Engineer: The target is a DUF3467 domain-containing protein from Syntrophoarchaeum.

Target sequence: MGNKLLKGKSDISSIKFNISEDKLEGIYSNVARISNSLHDFTIDFGVFIPEKETFEVLTRIKLSPNHAKVFLQAFKENVANYERKFGTINVPGVAQKDAEDGGAEKKEDLTYIG

Starting minibinder: DEDEEIERLVRIAIRAALIVEEDDENPSDEVDFIIDFSGDFLLRIRIRKDDDGELHARATVYRLN

The two are predicted to dock like this:
């Protein structure tokens, strides 16, 4: 019974990308919490459970400030590439470029004081 | 009816986010939550702590077609 991870794929390449089989499906997440401190940016991915009024964190990712800054640019470019191939992602009020004044205030803003 | 359900979910999410941030031992000046409600709408909650230590939340609802 052979194990079929990425083993045979990289024999020619100098770089390998390994992922265990139990991680291939990924983690479903409907919420991200983003914060930062002097030393890192933290992104928590998880699920929001309205009935319990609870955010269940499934994974916490920490990035250095330099890494986070480059990640932001790369992610932006990846979204732009996606839209070039498959069409605009329609999220009203999220500007793609600035033709519409990129930073447009979003649709329905609400303010709460805790 | 759909607007009432959205408003209900938004209120619950904001309350939960404020509770999470009240319990945070190492608070940031700003924290963002981005929540996808099953493709029906997205919610962004920005929470700031003011100079007096009080939390303020600003939420934006993005309706999806």
């Amino acid at each position: 019974m052979g194990n079929k991870l990425l083993k045979g794929k990289s024999d020619i390449s100098s770089i390998k990308f390994n992922i265990s089989e139990d991680k291939l499906e990924g983690i479903y997440s409907n919420v991200a919490r983003i914060s930062n401190s002097l030393h890192d940016f933290t992104i928590d991915f998880g699920v929001f459970i309205p009935e319990k009024e609870t955010f269940e964190v499934l994974t916490r990712i920490k990035l250095s400030p330099n890494h986070a800054k480059v990640f932001l640019q790369a992610f932006k470019e990846n979204v732009a590439n996606y839209e070039r191939k498959f069409g605009t992602i329609n999220v009203p009020g999220v500007a793609q470029k600035d033709a519409e004044d990129g930073g447009a205030e979003k649709k329905e803003d609400l303010t709460y004081i805790g | 009816d759909e607007d009432e359900e959205i408003e209900r979910l938004v209120r619950i999410a904001i309350r939960a986010a404020l509770i999470v941030e009240e319990d945070d031992e190492n608070p940031s000046d700003e924290v963002d939550f981005i929540i996808d409600f099953s493709g029906d709408f997205l919610l962004r909650i920005r929470i700031r702590k003011d100079d007096d230590g009080e939390l303020h939340a600003r939420a934006t609802v993005y309706r999806l077609n």

Analyst: Every structure and outcome here is a computed prediction, not a measurement.

Engineer: What happens with lysine in place of the binder's Ile35, leucine in place of Phe37 and proline in place of Arg58?

Analyst: Predicted affinity decreases sharply, and the binder cannot be placed reliably. In the baseline, Ile35 rests against target Val31, Phe48 and Phe55, and Phe37 against Phe48. Burying a charge there is probably costly, though proline could also disrupt the binder's third strand.

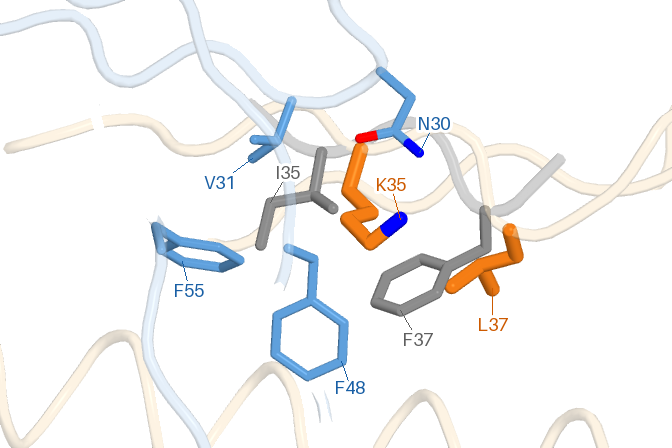
Lysine in place of Ile35 and leucine in place of Phe37, with old side chains gray, new ones orange, and target Asn30, Val31, Phe48 and Phe55 blue. In every panel, a dashed line is a polar contact in that particular model; some don't hold up in repeat predictions, and the text doesn't count them.

Engineer: What about arginine in place of Glu21, aspartate in place of Ala59 and isoleucine in place of Leu64?

Analyst: This mutant is predicted to bind more weakly. Position 21 loses its salt bridge to target Arg33, position 59 loses its backbone hydrogen bond to target Leu110, and the binder shifts. Either loss could matter; Ile64 still meets target Val91.

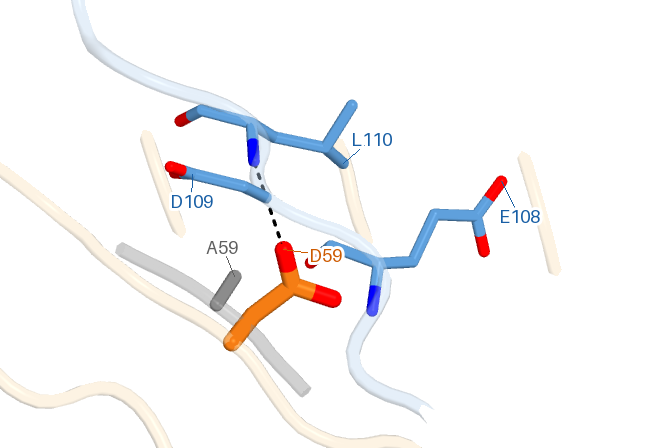
Aspartate in place of Ala59, with target Glu108, Asp109 and Leu110.

Engineer: And isoleucine in place of Leu9, valine in place of Ile35 and methionine in place of Leu42?

Analyst: Together they are predicted to impair binding. The binder moves, position 9 leaves target Pro50, and the shorter Val35 keeps target Val31 and Phe48 but misses Phe55. Thinner hydrophobic packing is a plausible cause.

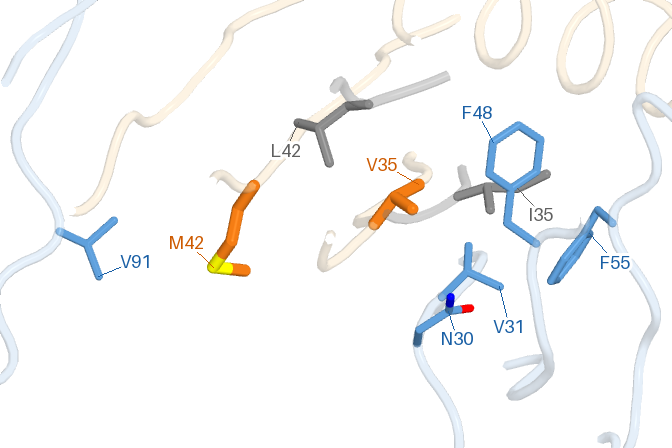
Valine in place of Ile35 and methionine in place of Leu42, with target Val31, Phe48, Phe55 and Val91.

Engineer: Arginine in place of Ser28, proline in place of Leu55 and valine in place of Tyr62?

Analyst: Predicted affinity is about unchanged, so the baseline stays. Hydrogen bonds to the target backbone at Asn36 and Gly114 disappear, and Arg28 nears the like-charged target Arg33. Position 62 trades target Val91 for Pro92, and binder Leu64 also leaves Val91. The contacts don't explain this tolerance.

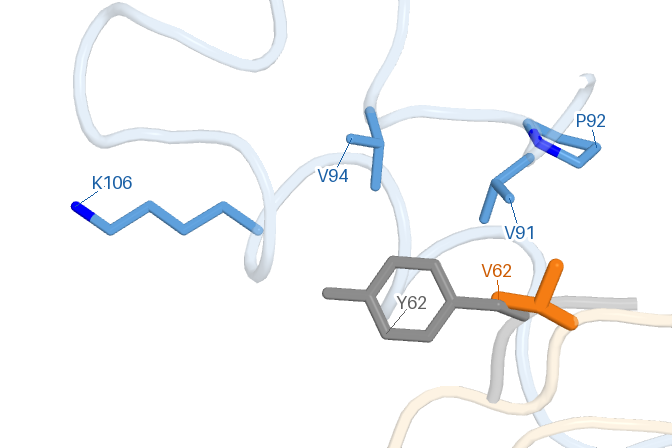
Valine in place of Tyr62, with target Val91, Pro92, Val94 and Lys106.

Engineer: What does serine in place of Ala59 do alone?

Analyst: It is predicted to bind about as tightly, and is not kept. The binder shifts, losing the backbone bond to target Leu110, and Ser59 only grazes target Tyr112. That bond appears dispensable.

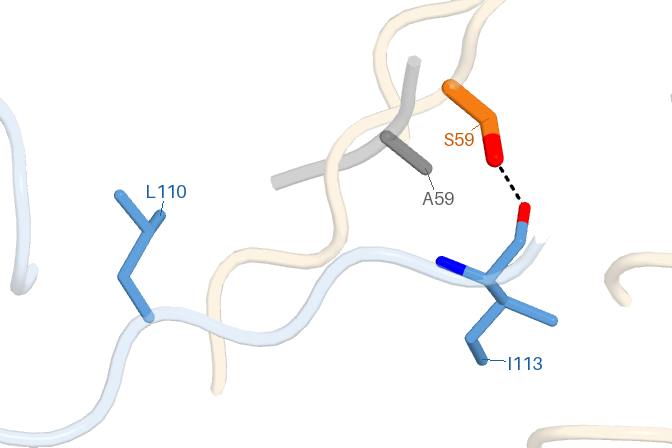
Serine in place of Ala59, with target Leu110 and Ile113.

Engineer: How about isoleucine in place of Arg15, lysine in place of Ile34 and alanine in place of Val61?

Analyst: This mutant is predicted to bind far more weakly, with no dependable bound arrangement. Isoleucine cannot reproduce Arg15's salt bridge to target Glu53, and lysine might unsettle the strand where Ile34 pairs with target Ala32. Val61 has only marginal contacts, but any of the three could contribute.

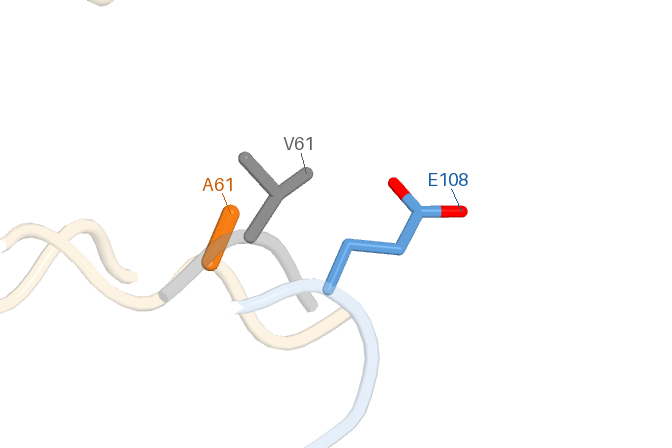
Alanine in place of Val61 near target Glu108, with the mutant laid onto the baseline's pose.

Engineer: Tryptophan in place of Asp32, phenylalanine in place of Ile34 and tyrosine in place of Val61?

Analyst: Predicted affinity decreases. Trp32 and Phe34 retain their backbone bonds to target Ile34 and Ala32 respectively, Phe34 adds packing against target Ile34, and Tyr61 has no lasting contact. These contacts leave the decline unexplained.

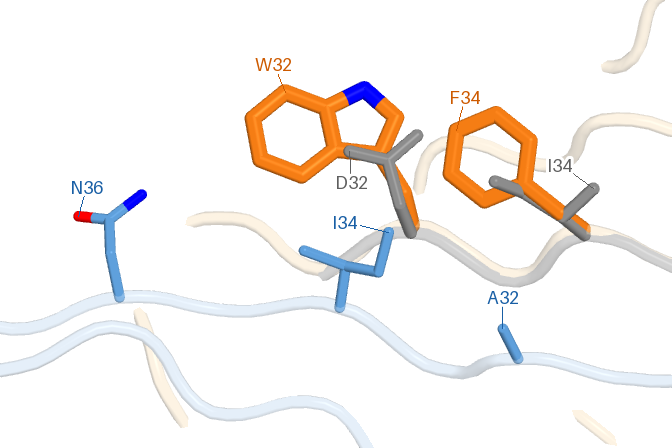
Phenylalanine in place of Ile34 and tryptophan in place of Asp32 near target Ala32, Ile34 and Asn36, with the old binder laid onto the new pose.

Engineer: And arginine in place of Ile19?

Analyst: That is predicted to improve binding, and it becomes the baseline. Ile19, on the helix, makes no consistent target contact, whereas arginine forms a salt bridge with target Glu53. Its length and positive charge apparently suit an acid that binder Arg15 already engages.

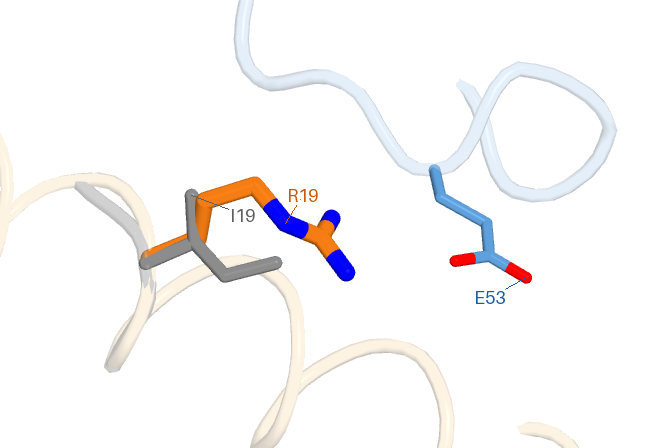
Arginine in place of Ile19 near target Glu53, with the old binder laid onto the new pose.

Engineer: From there, isoleucine in place of Arg19, threonine in place of Ser28 and proline in place of Gly39?

Analyst: Predicted affinity decreases steeply. The new bridge to target Glu53 is gone, while Thr28 preserves the hydrogen bond to target Asn36. Losing the bridge probably hurts, and proline may strain the loop at 39, which has no stable target contact either way.

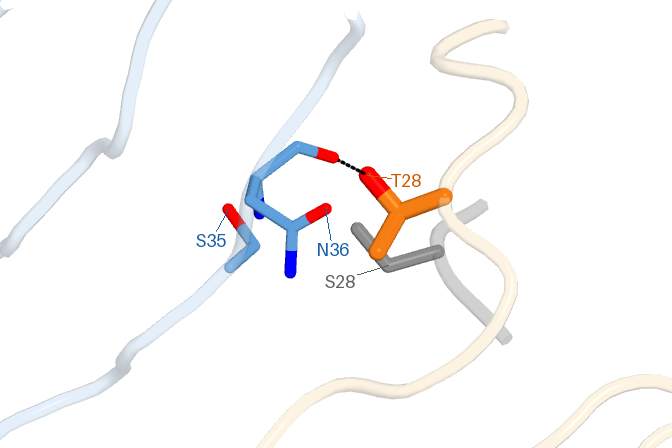
Threonine in place of Ser28, with target Ser35 and Asn36.

Engineer: Leucine in place of Ile6, valine in place of His56 and alanine in place of Val61?

Analyst: The mutant is predicted to bind more weakly. None of the three holds the target in the current baseline. Leu6 and Ala61 now meet target Tyr112, and Ala61 gains a backbone bond to target Thr111, so the contacts don't account for the loss.

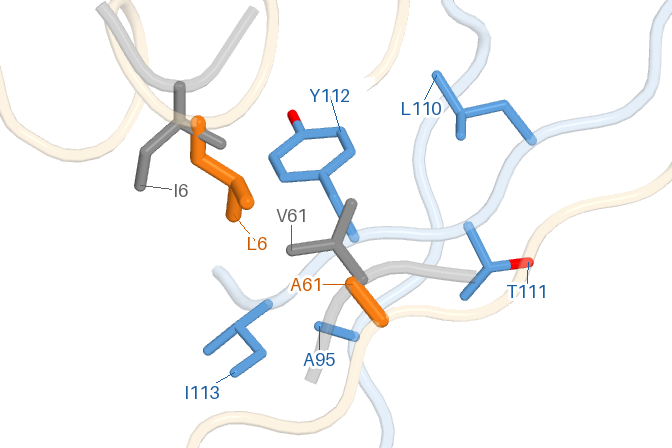
Alanine in place of Val61 and leucine in place of Ile6, with target Leu110, Thr111, Tyr112 and Ile113.

Engineer: What about just leucine in place of Glu21?

Analyst: It is predicted to impair binding severely. Glutamate reaches from the helix to form a salt bridge with target Arg33, which uncharged leucine merely brushes. As the only replacement, it strongly suggests that this charge pair matters.

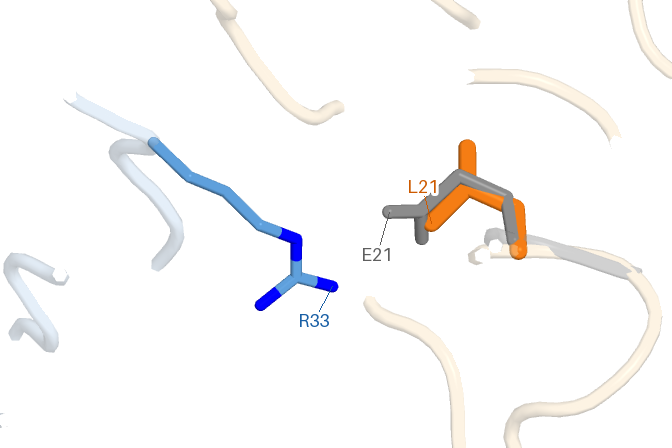
Leucine in place of Glu21 near target Arg33, with the old binder laid onto the new pose.

Engineer: Glutamine in place of Val20, phenylalanine in place of Ile34 and tyrosine in place of Arg58?

Analyst: Predicted affinity decreases. The binder repositions, residue 20 still only skims the target, and residue 58 loses its faint contacts. Phe34 again adds packing against target Ile34 in a mutant that fares worse, but its own effect is never isolated.

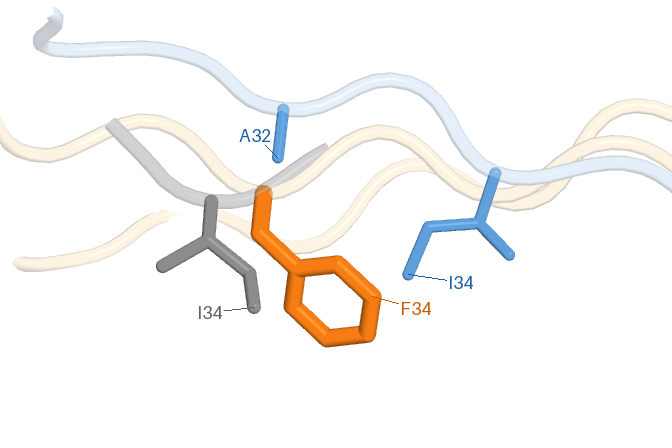
Phenylalanine in place of binder Ile34, with target Ala32 and Ile34.

Engineer: Arginine in place of Asp36?

Analyst: This one is predicted to bind more weakly. The first strand's backbone bond to target Asn30 survives, and binder Ile12 gains contact with target Phe48. The charge reversal may be unfavorable, though no lost contact shows why.

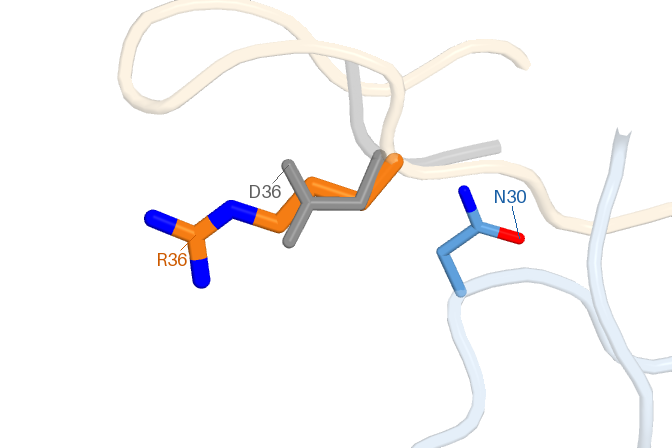
Arginine in place of Asp36, with target Asn30.

Engineer: Serine in place of Glu22?

Analyst: Predicted affinity stays roughly level, and the baseline stands. Neither side chain engages the target consistently from this helix position. Binder Arg63 picks up contact with target Tyr112, to no evident benefit.

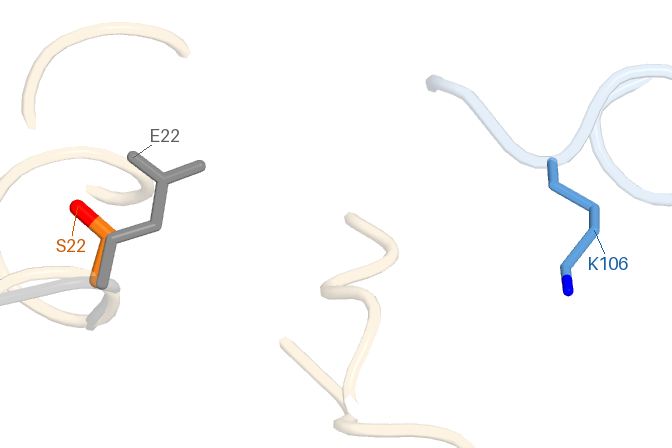
Serine in place of Glu22, with target Lys106.

Engineer: And arginine in place of Val61?

Analyst: The replacement is predicted to impair binding. Valine has no persistent target contact, and arginine scarcely reaches target Gly102. Valine favors strands and may support the binder's fold, which would fit the poorer mutants carrying alanine or tyrosine here.

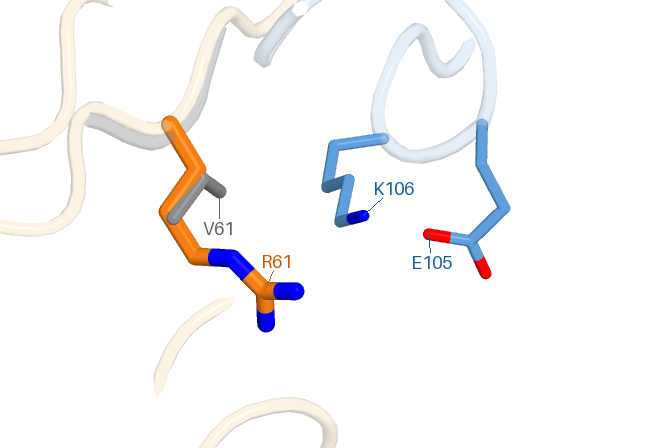
Arginine in place of Val61 near target Glu105 and Lys106, with the old binder laid onto the new pose.

Engineer: What about threonine in place of Ala16, tyrosine in place of Phe33 and serine in place of Arg58?

Analyst: This mutant is predicted to bind more tightly, and all three are kept. On the helix, the larger Thr16 retains target Glu53 and Phe55 and adds Phe48 and Thr54. On the first strand, Tyr33 still lies against target Arg33 and Phe55 and gains a hydrogen bond to Arg33, presumably through its hydroxyl. Ser58 remains peripheral. Fuller packing and the added bond are plausible causes, but their shares cannot be separated.

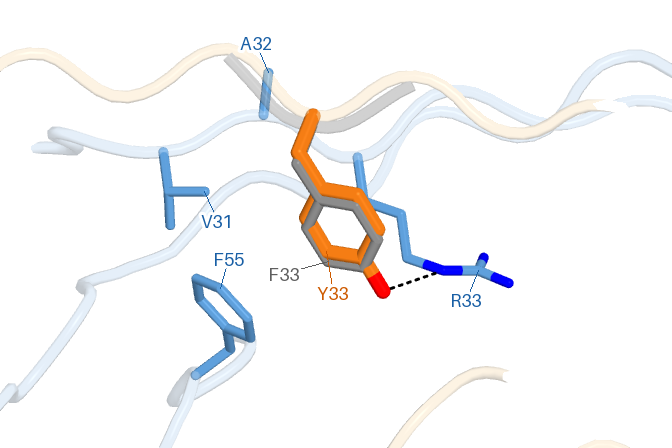
Tyrosine in place of Phe33, with target Val31, Ala32, Arg33 and Phe55.

Engineer: Which design is best overall?

Analyst: The one carrying Thr16, Arg19, Tyr33 and Ser58. It is predicted to bind more tightly than the start, with a confidently modelled interface.

Its sequence: DEDEEIERLVRIAIRTALRVEEDDENPSDEVDYIIDFSGDFLLRIRIRKDDDGELHASATVYRLN

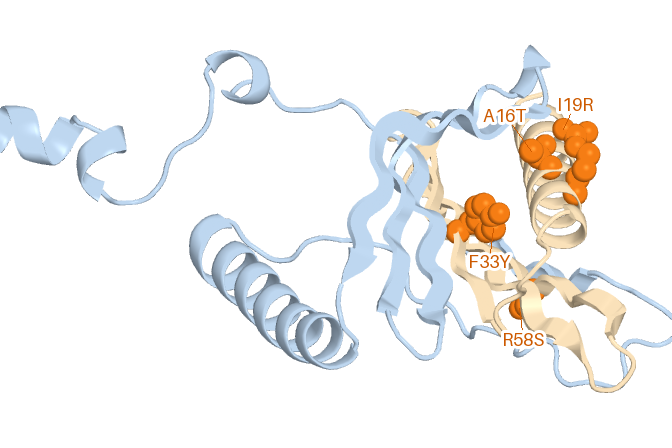
The final complex, with the target pale blue, the binder pale orange and side chains that differ from the start as orange spheres.

Engineer: So what does this target want from a binder?

Analyst: The predictions favor a strand whose backbone at 32, 34 and 36 pairs with target Ile34, Ala32 and Asn30. Beside it, they favor hydrophobic cover: binder Ile35 and Phe37 over the patch formed by target Val31, Phe48 and Phe55, compact helix residues at 13, 16 and 17, and Leu9 on target Pro50.

The clearest preference is for complementary charge, with glutamate at 21 facing target Arg33, and arginine at 19 joining Arg15 at target Glu53. Threonine at 16 and tyrosine at 33 are favored in combination with serine at 58, while positions 22, 28 and 62 look more tolerant.

The predictions argue against removing those salt bridges or putting arginine at 36 or 61. Less certainly, since other replacements accompany them, they disfavor a charged or shorter residue at 35 and lysine or phenylalanine at 34.